Interviewer: The target is the archaeal DNA-directed RNA polymerase subunit Rpo5.

Target sequence: MKKGKVSIHEHGLVPRHEIMEGGEVKELLEKYKIKKEQLPKIKSSDPVIKEIKAVMGDVVKIKRRSRTAGKFISYRLVIE

Starting minibinder: GEEHVSDELNFNEEEEARFYRQVLLVIRDLIREMRGPEIVRRVRIRVRRRIFRATIIVRRVDGRLVAIIQAGDELIIFSNANNVDEALRALQ

Computed backbone of the complex, before any changes:
Amino acid sequence: MKKGKVSIHEHGLVPRHEIMEGGEVKELLEKYKIKKEQLPKIKSSDPVIKEIKAVMGDVVKIKRRSRTAGKFISYRLVIE
Amino acid sequence: GEEHVSDELNFNEEEEARFYRQVLLVIRDLIREMRGPEIVRRVRIRVRRRIFRATIIVRRVDGRLVAIIQAGDELIIFSNANNVDEALRALQ
Repeated sequence: MKKGKVSIHEHGLVPRHEIMEGGEVKELLEKYKIKKEQLPKIKSSDPVIKEIKAVMGDVVKIKRRSRTAGKFISYRLVIE
Repeated sequence: GEEHVSDELNFNEEEEARFYRQVLLVIRDLIREMRGPEIVRRVRIRVRRRIFRATIIVRRVDGRLVAIIQAGDELIIFSNANNVDEALRALQ
């Protein structure tokens, strides 16, 4: 395993990135009482974003593969 | 190379477990201290030689507890904070 990487060595080790549906995004934003634009950002040029075919304005959910799988979920807004 | 993520929580599996164990301990304390619909605490979390500033919010949503963690350039949700003790056990 290379230093500084979570075992993301191309096959199933990369955290799952999923495009969220609009209703799911609304629920997320209400829980945080935040605006979509305040979410951490990821560029549409990112290889993972291109792979899942997400576009600017989408919110992606990132599921970790460790012992915390499904318990802690990260979110990012796709930007140009 | 990796995408340009400057404040990313860059953990191996052991470091990730240590980080989230500490987060869960804070969440458990916050649940015990909670008096209203939410409680917020800013903490410093040590993982080996690194210290991370985290803001942890526990909020009551539709009769359940949700924990929201803002640390580095990450925003992380523990959507079922009522299960904090089970989550701690899973990280043992």

Designer: All structures and binding effects here are computational predictions, not experimental measurements.

Interviewer: The binder's loop residue Asp73 grazes target Pro40 and Arg76. What does D73N do?

Designer: It is computed to be favorable and becomes the working design. Asn73 keeps those light contacts and brushes target Lys41, while binder Glu8 gains a salt bridge to target Arg76. Removing the loop's charge may free that arginine to pair elsewhere.

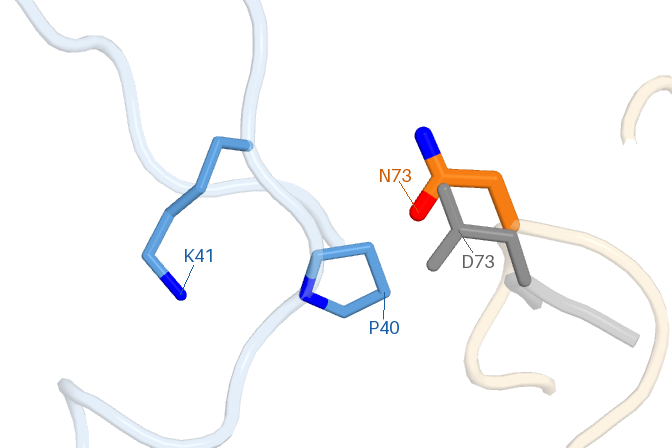
D73N beside target Pro40 and Lys41, with the old side chain gray, the new one orange and target residues blue. Here and below, any dashes link polar atoms that lie close in one sampled model; the description keeps to bonds found in a majority of the models.

Interviewer: And V23E, in the binder's first helix, where valine lightly touches target Phe72?

Designer: The mutant underperforms in silico, so valine stays. It cannot be placed reliably on the target, perhaps because a carboxylate is poorly suited to the nonpolar surroundings of that ring.

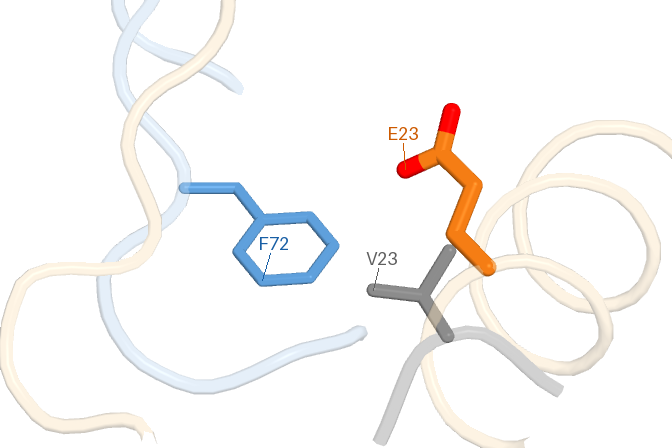
V23E shown with target Phe72.

Interviewer: What about E16Y with F78K? Binder Glu16, in the first helix, forms a salt bridge with target Arg64 and a hydrogen bond with Ser66. Binder Phe78, on strand four, rests against target Lys71 and Phe72.

Designer: The modelled interface deteriorates sharply, and no dependable bound arrangement emerges. Polar pairing and aromatic packing are both plausibly disrupted, but this mutant cannot separate the effects.

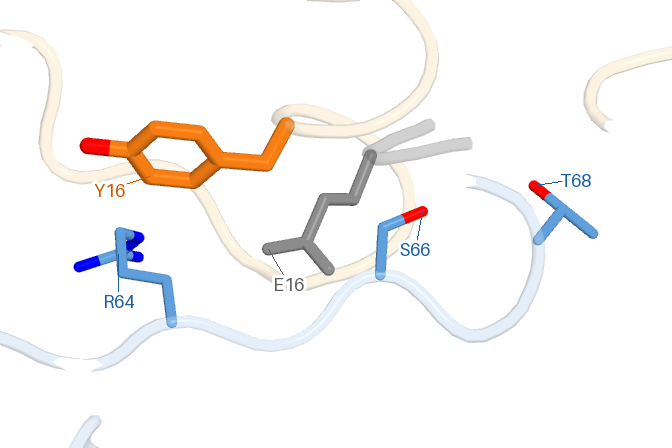
E16Y with target Arg64, Ser66 and Thr68.

Interviewer: Binder Asn73 skims target Pro40, Lys41 and Arg76. How does N73V compare?

Designer: It is computed to be unfavorable, so asparagine remains. Valine only grazes Pro40, and binder Glu74 loses its salt bridge to target Arg64. A branched, nonpolar side chain may suit this loop's shape less well.

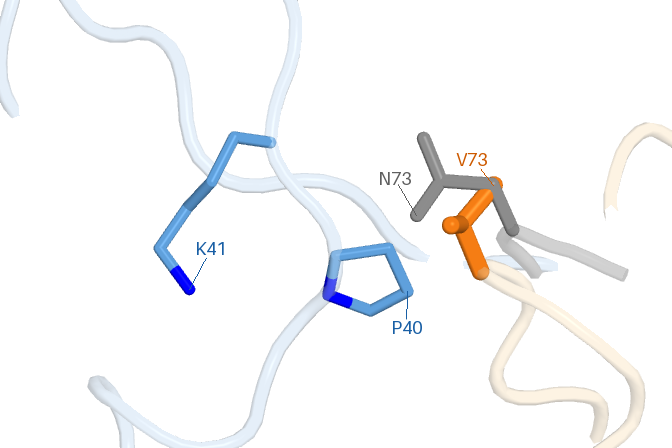
N73V near target Pro40 and Lys41.

Interviewer: Take V61D with V66L, on binder strands two and three. Val61 lies against target Lys31, and Val66 against target Tyr32.

Designer: The pair underperforms in silico and is dropped. Asp61 makes a salt bridge to Lys31 and Leu66 still meets Tyr32, but binder Glu8 and Tyr20 lose their respective contacts with target Arg76 and Thr68. The new charge pair apparently fails to offset the losses.

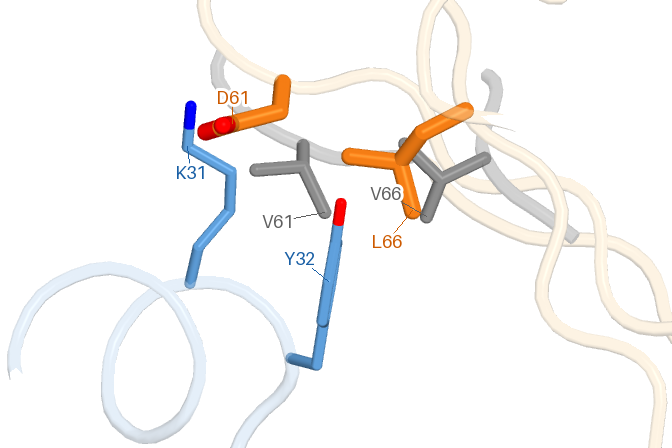
V61D and V66L with target Lys31 and Tyr32.

Interviewer: What happens with L24V and F78E? Leu24, in the binder's first helix, contacts target Phe72, while binder Phe78 covers that ring and target Lys71.

Designer: Together they are computed to be strongly unfavorable, leaving the binder's placement uncertain. Shortening one hydrophobic side chain and charging another probably undoes the packing around Phe72, though their shares are unknown.

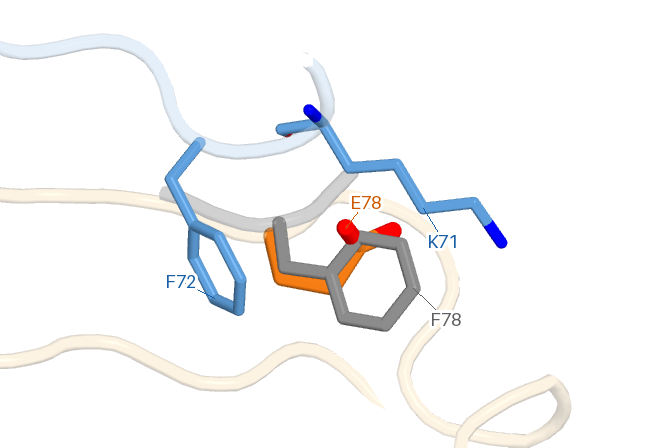
F78E beside target Lys71 and Phe72.

Interviewer: How about E86Y with L91K, in the binder's second helix? Glu86 has no lasting target contact, while Leu91 leans on target Arg67 and Thr68.

Designer: This mutant underperforms badly in silico, with no trustworthy model of the complex. Lysine could sacrifice packing and repel Arg67, but the tyrosine may contribute too.

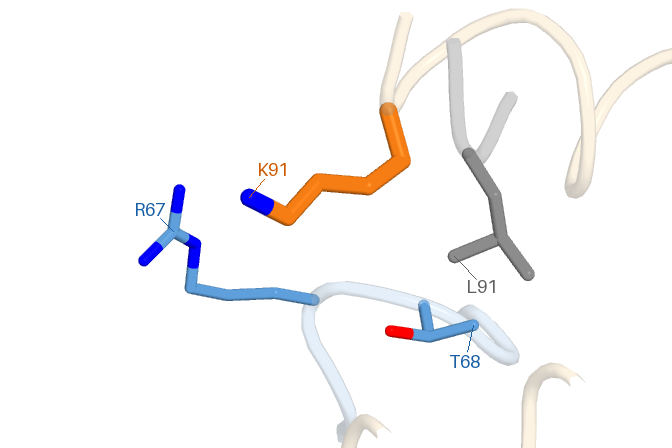
L91K with target Arg67 and Thr68.

Interviewer: And E16K alone, replacing the binder glutamate that engages target Arg64 and Ser66?

Designer: The modelled interface deteriorates severely, and the binder finds no well-defined position. The likely cause is a positive charge facing a target loop already rich in arginine.

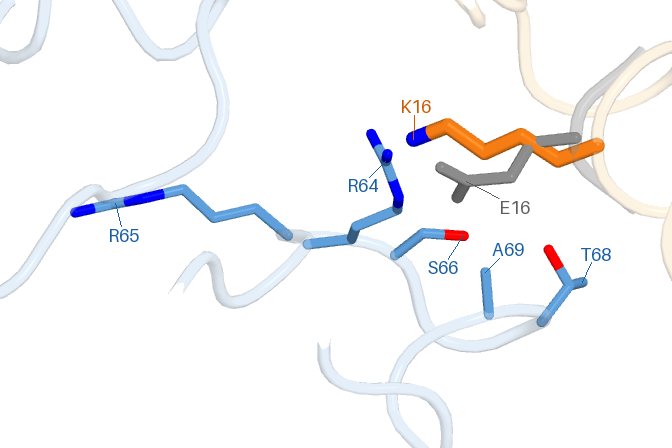
E16K alongside target Arg64, Arg65, Ser66, Thr68 and Ala69.

Interviewer: Leu75, on binder strand four, sits against target Pro40 and shares backbone hydrogen bonding with target Tyr75. What does L75A do?

Designer: It is computed to be highly unfavorable, and the bound arrangement becomes unclear. Alanine can make the same backbone bonds, so leucine's nonpolar bulk is probably what holds this strand in place.

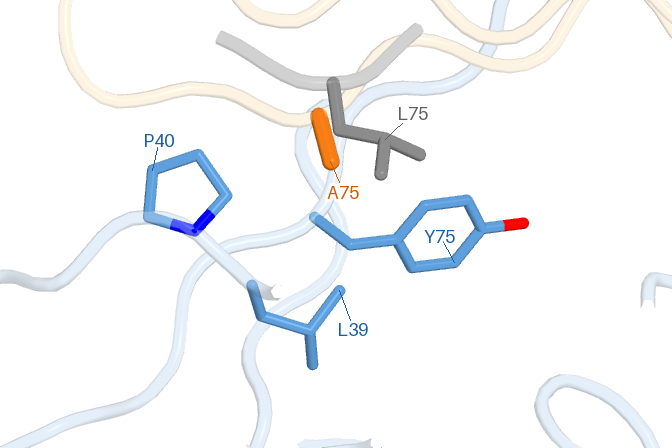
L75A with target Leu39, Pro40 and Tyr75.

Interviewer: Suppose L75A, at that same Pro40 contact, comes with E86I, at the binder helix position lacking a steady partner.

Designer: The combination greatly underperforms the working design in silico, again without a reliable placement. L75A alone is enough to explain that, and isoleucine offers no evident rescue.

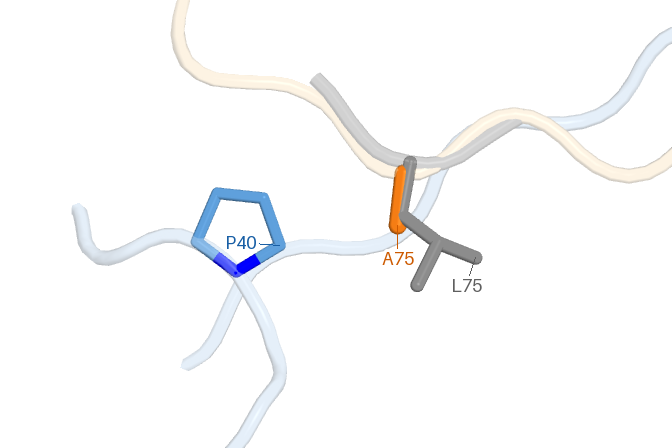
L75A next to target Pro40.

Interviewer: Binder Leu9, in a loop, just reaches target Arg64. What about L9W?

Designer: The modelled interface deteriorates, so leucine stays. Tryptophan only brushes target Arg64 and Arg76, and binder Glu8 loses its salt bridge to the latter. The ring may disturb its neighbor without finding useful packing.

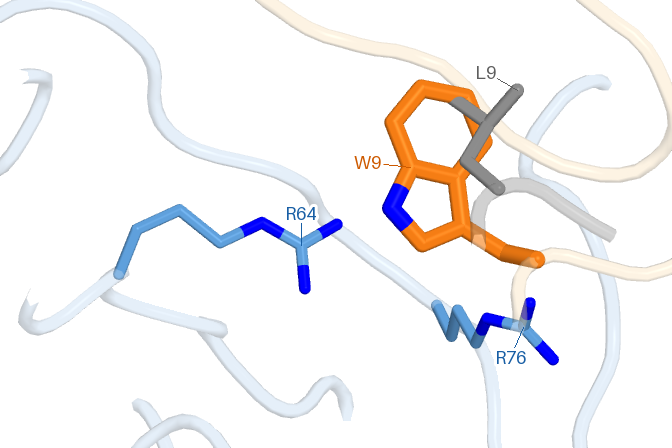
L9W with target Arg64 and Arg76.

Interviewer: Gln70, on binder strand three, makes no consistent target contact. How does Q70W fare?

Designer: It outperforms in silico and joins the working design. Trp70 settles against target Ile34, Gln38 and Pro40, and binder Leu75 gains packing with target Tyr75. Covering this largely nonpolar patch seems to outweigh binder Tyr20 leaving target Thr68 and binder Glu74 losing its salt bridge to target Arg76.

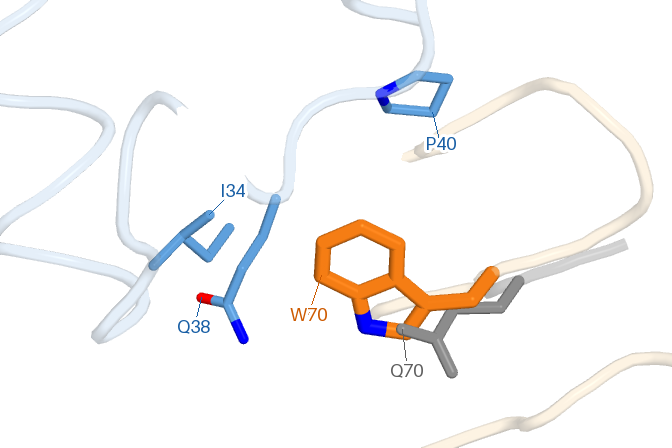
Q70W with target Ile34, Gln38 and Pro40.

Interviewer: What of I77Y? On binder strand four, Ile77 contacts target Tyr32 and Tyr75, and its backbone pairs with target Ile73.

Designer: The substitution is computed to be very unfavorable, with no convincing bound structure. A longer, hydroxyl-bearing ring may not fit beside those tyrosines without disturbing the strand pairing.

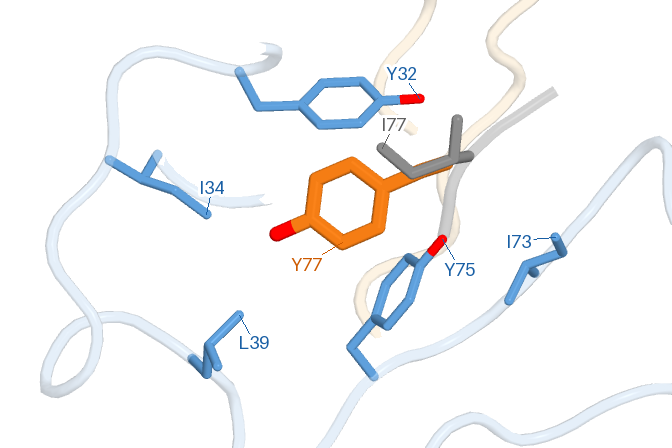
I77Y among target Tyr32, Ile34, Leu39, Ile73 and Tyr75.

Interviewer: Consider Y20F with L75I. Tyr20, in the binder's first helix, now touches target Arg64, Ala69 and Phe72, while binder Leu75 meets target Ile34, Pro40 and Tyr75.

Designer: The mutant underperforms in silico, and neither substitution is kept. Phe20 retains only Phe72. Ile75 preserves leucine's contacts, backbone bonding included, but binder Trp70 loses target Ile34. Either the missing hydroxyl or the shifted branching could be responsible.

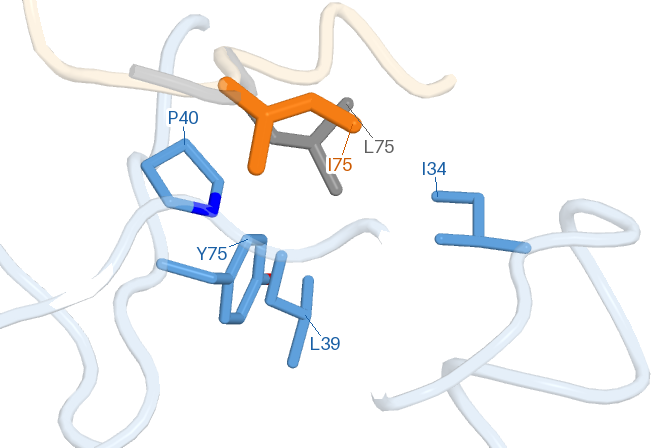
L75I with target Ile34, Leu39, Pro40 and Tyr75.

Interviewer: And F78I by itself, where the binder's ring lies on target Lys71 and Phe72?

Designer: The modelled interface deteriorates greatly. Ile78 keeps Phe72 but loses Lys71. Binder Ile69 also leaves Phe72, and target Arg64 loses its packing with binder Tyr20 and its salt bridge with binder Glu74, which pairs with target Arg76 instead. Hydrophobicity alone seems insufficient here; the ring's reach and flat shape probably matter.

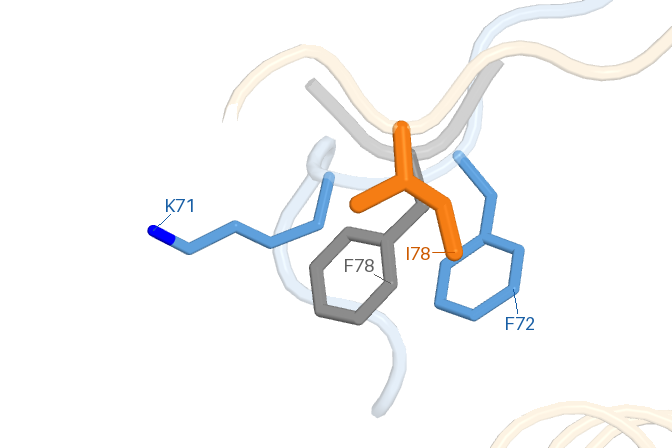
F78I beside target Lys71 and Phe72.

Interviewer: What about V66A with A90E? Binder Val66 rests on target Tyr32, and Ala90, in the binder's second helix, grazes target Arg67.

Designer: The pair is computed to be favorable, and both enter the working design. Ala66 only skims Tyr32, while Glu90 lies along Arg67 and forms a salt bridge with target Lys71. Binder Tyr20 gains a hydrogen bond to target Arg64, and binder Glu74 regains its bridge to target Arg76. However, binder Glu16 loses its bridge to Arg64, and binder Leu75 its packing with target Tyr75. Complementary charge at position 90 plausibly helps, though neither substitution is isolated.

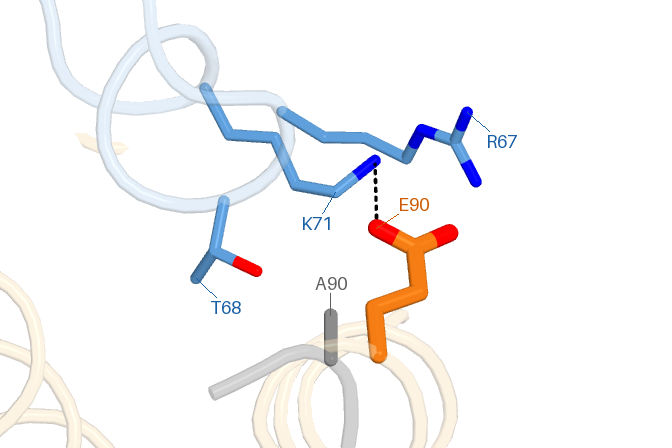
A90E with target Arg67, Thr68 and Lys71.

Interviewer: How do E16Q and S79E fare together? Binder Glu16 now hydrogen-bonds to target Ser66 and touches Ala69, while the binder's loop residue Ser79 brushes target Tyr32.

Designer: The modelled interface improves, and both carry forward. Gln16 contacts target Arg64 and Ala69 and hydrogen-bonds to the Arg65 backbone. Glu79 forms a salt bridge with target Lys31. Binder Glu8 replaces Glu74 in bridging to target Arg76, Glu74 packs against target Ser74, and binder Leu9 gains a backbone hydrogen bond to target Arg64. Either substitution may drive the gain, but position 16 apparently need not be acidic.

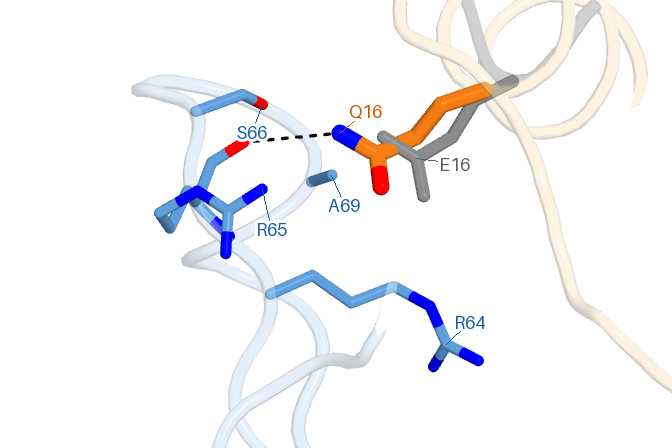
E16Q with target Arg64, Arg65, Ser66 and Ala69.

Interviewer: And L9F with E90D? Binder Leu9 has that bond to target Arg64, and binder Glu90 engages target Arg67 and Lys71.

Designer: This mutant underperforms by a wide margin in silico and is set aside. Phe9 has no stable target contact, while Asp90 keeps the Lys71 bridge but loses the Arg67 packing. Binder Glu74 takes over target Arg76 from binder Glu8, and binder Tyr20 and Trp70 lose packing with target Arg64 and Pro40, respectively. The bulkier loop residue, the shorter acid or both may shift the interface.

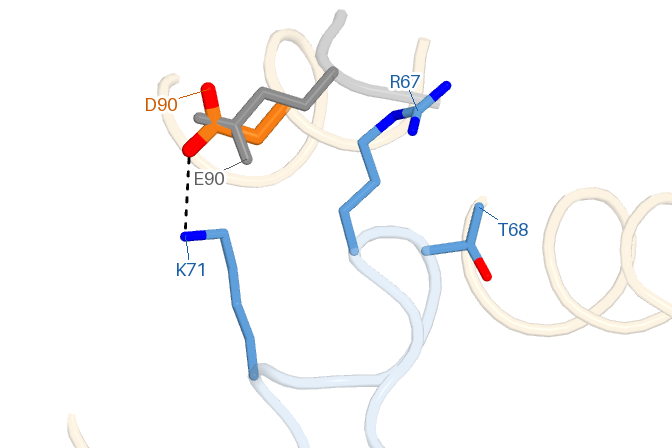
E90D with target Arg67, Thr68 and Lys71.

Interviewer: Which design ranks best overall?

Designer: The one carrying E16Q, V66A, Q70W, D73N, S79E and A90E. It far outperforms the starting design in silico, and its interface is predicted with confidence.

Final sequence: GEEHVSDELNFNEEEQARFYRQVLLVIRDLIREMRGPEIVRRVRIRVRRRIFRATIIVRRVDGRLAAIIWAGNELIIFENANNVDEALRELQ

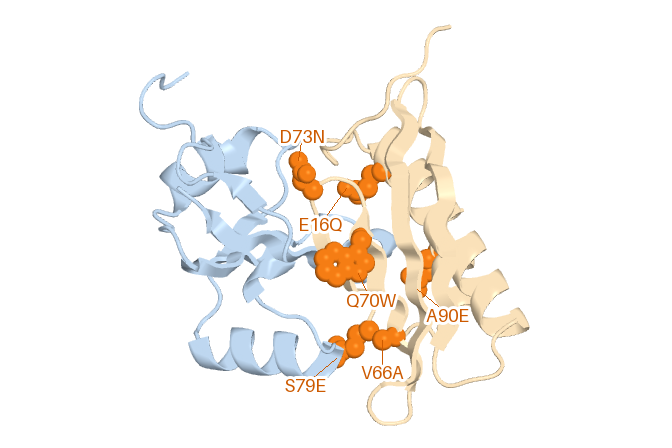
The final complex, with the target pale blue, the binder pale orange and side chains that differ from the start as orange spheres.

Interviewer: What does this target want from a binder?

Designer: The predictions favor a binder strand whose backbone pairs with target Ile73 and Tyr75, supported by closely fitting hydrophobic side chains: Leu75 against target Ile34 and Pro40, Ile77 against target Tyr32 and Tyr75, and aromatic Phe78 against target Lys71 and Phe72. Binder Tyr20, Val23, Leu24, Ile69 and Ile76 also surround Phe72, Trp70 adds a broad ring near Pro40, and Leu91 covers target Thr68.

Around that core, the models favor glutamates at binder positions 8, 74, 79 and 90, facing target Arg76, Arg64, Lys31 and Lys71, respectively, with neutral amides at binder positions 16 and 73. Some of these preferences rest only on modelled contacts or paired substitutions.

The predictions argue against putting charges around Phe72, placing lysine at binder position 16, shrinking Leu75 to alanine, enlarging Ile77 to tyrosine, removing the ring of Phe78 or adding aromatic bulk at position 9.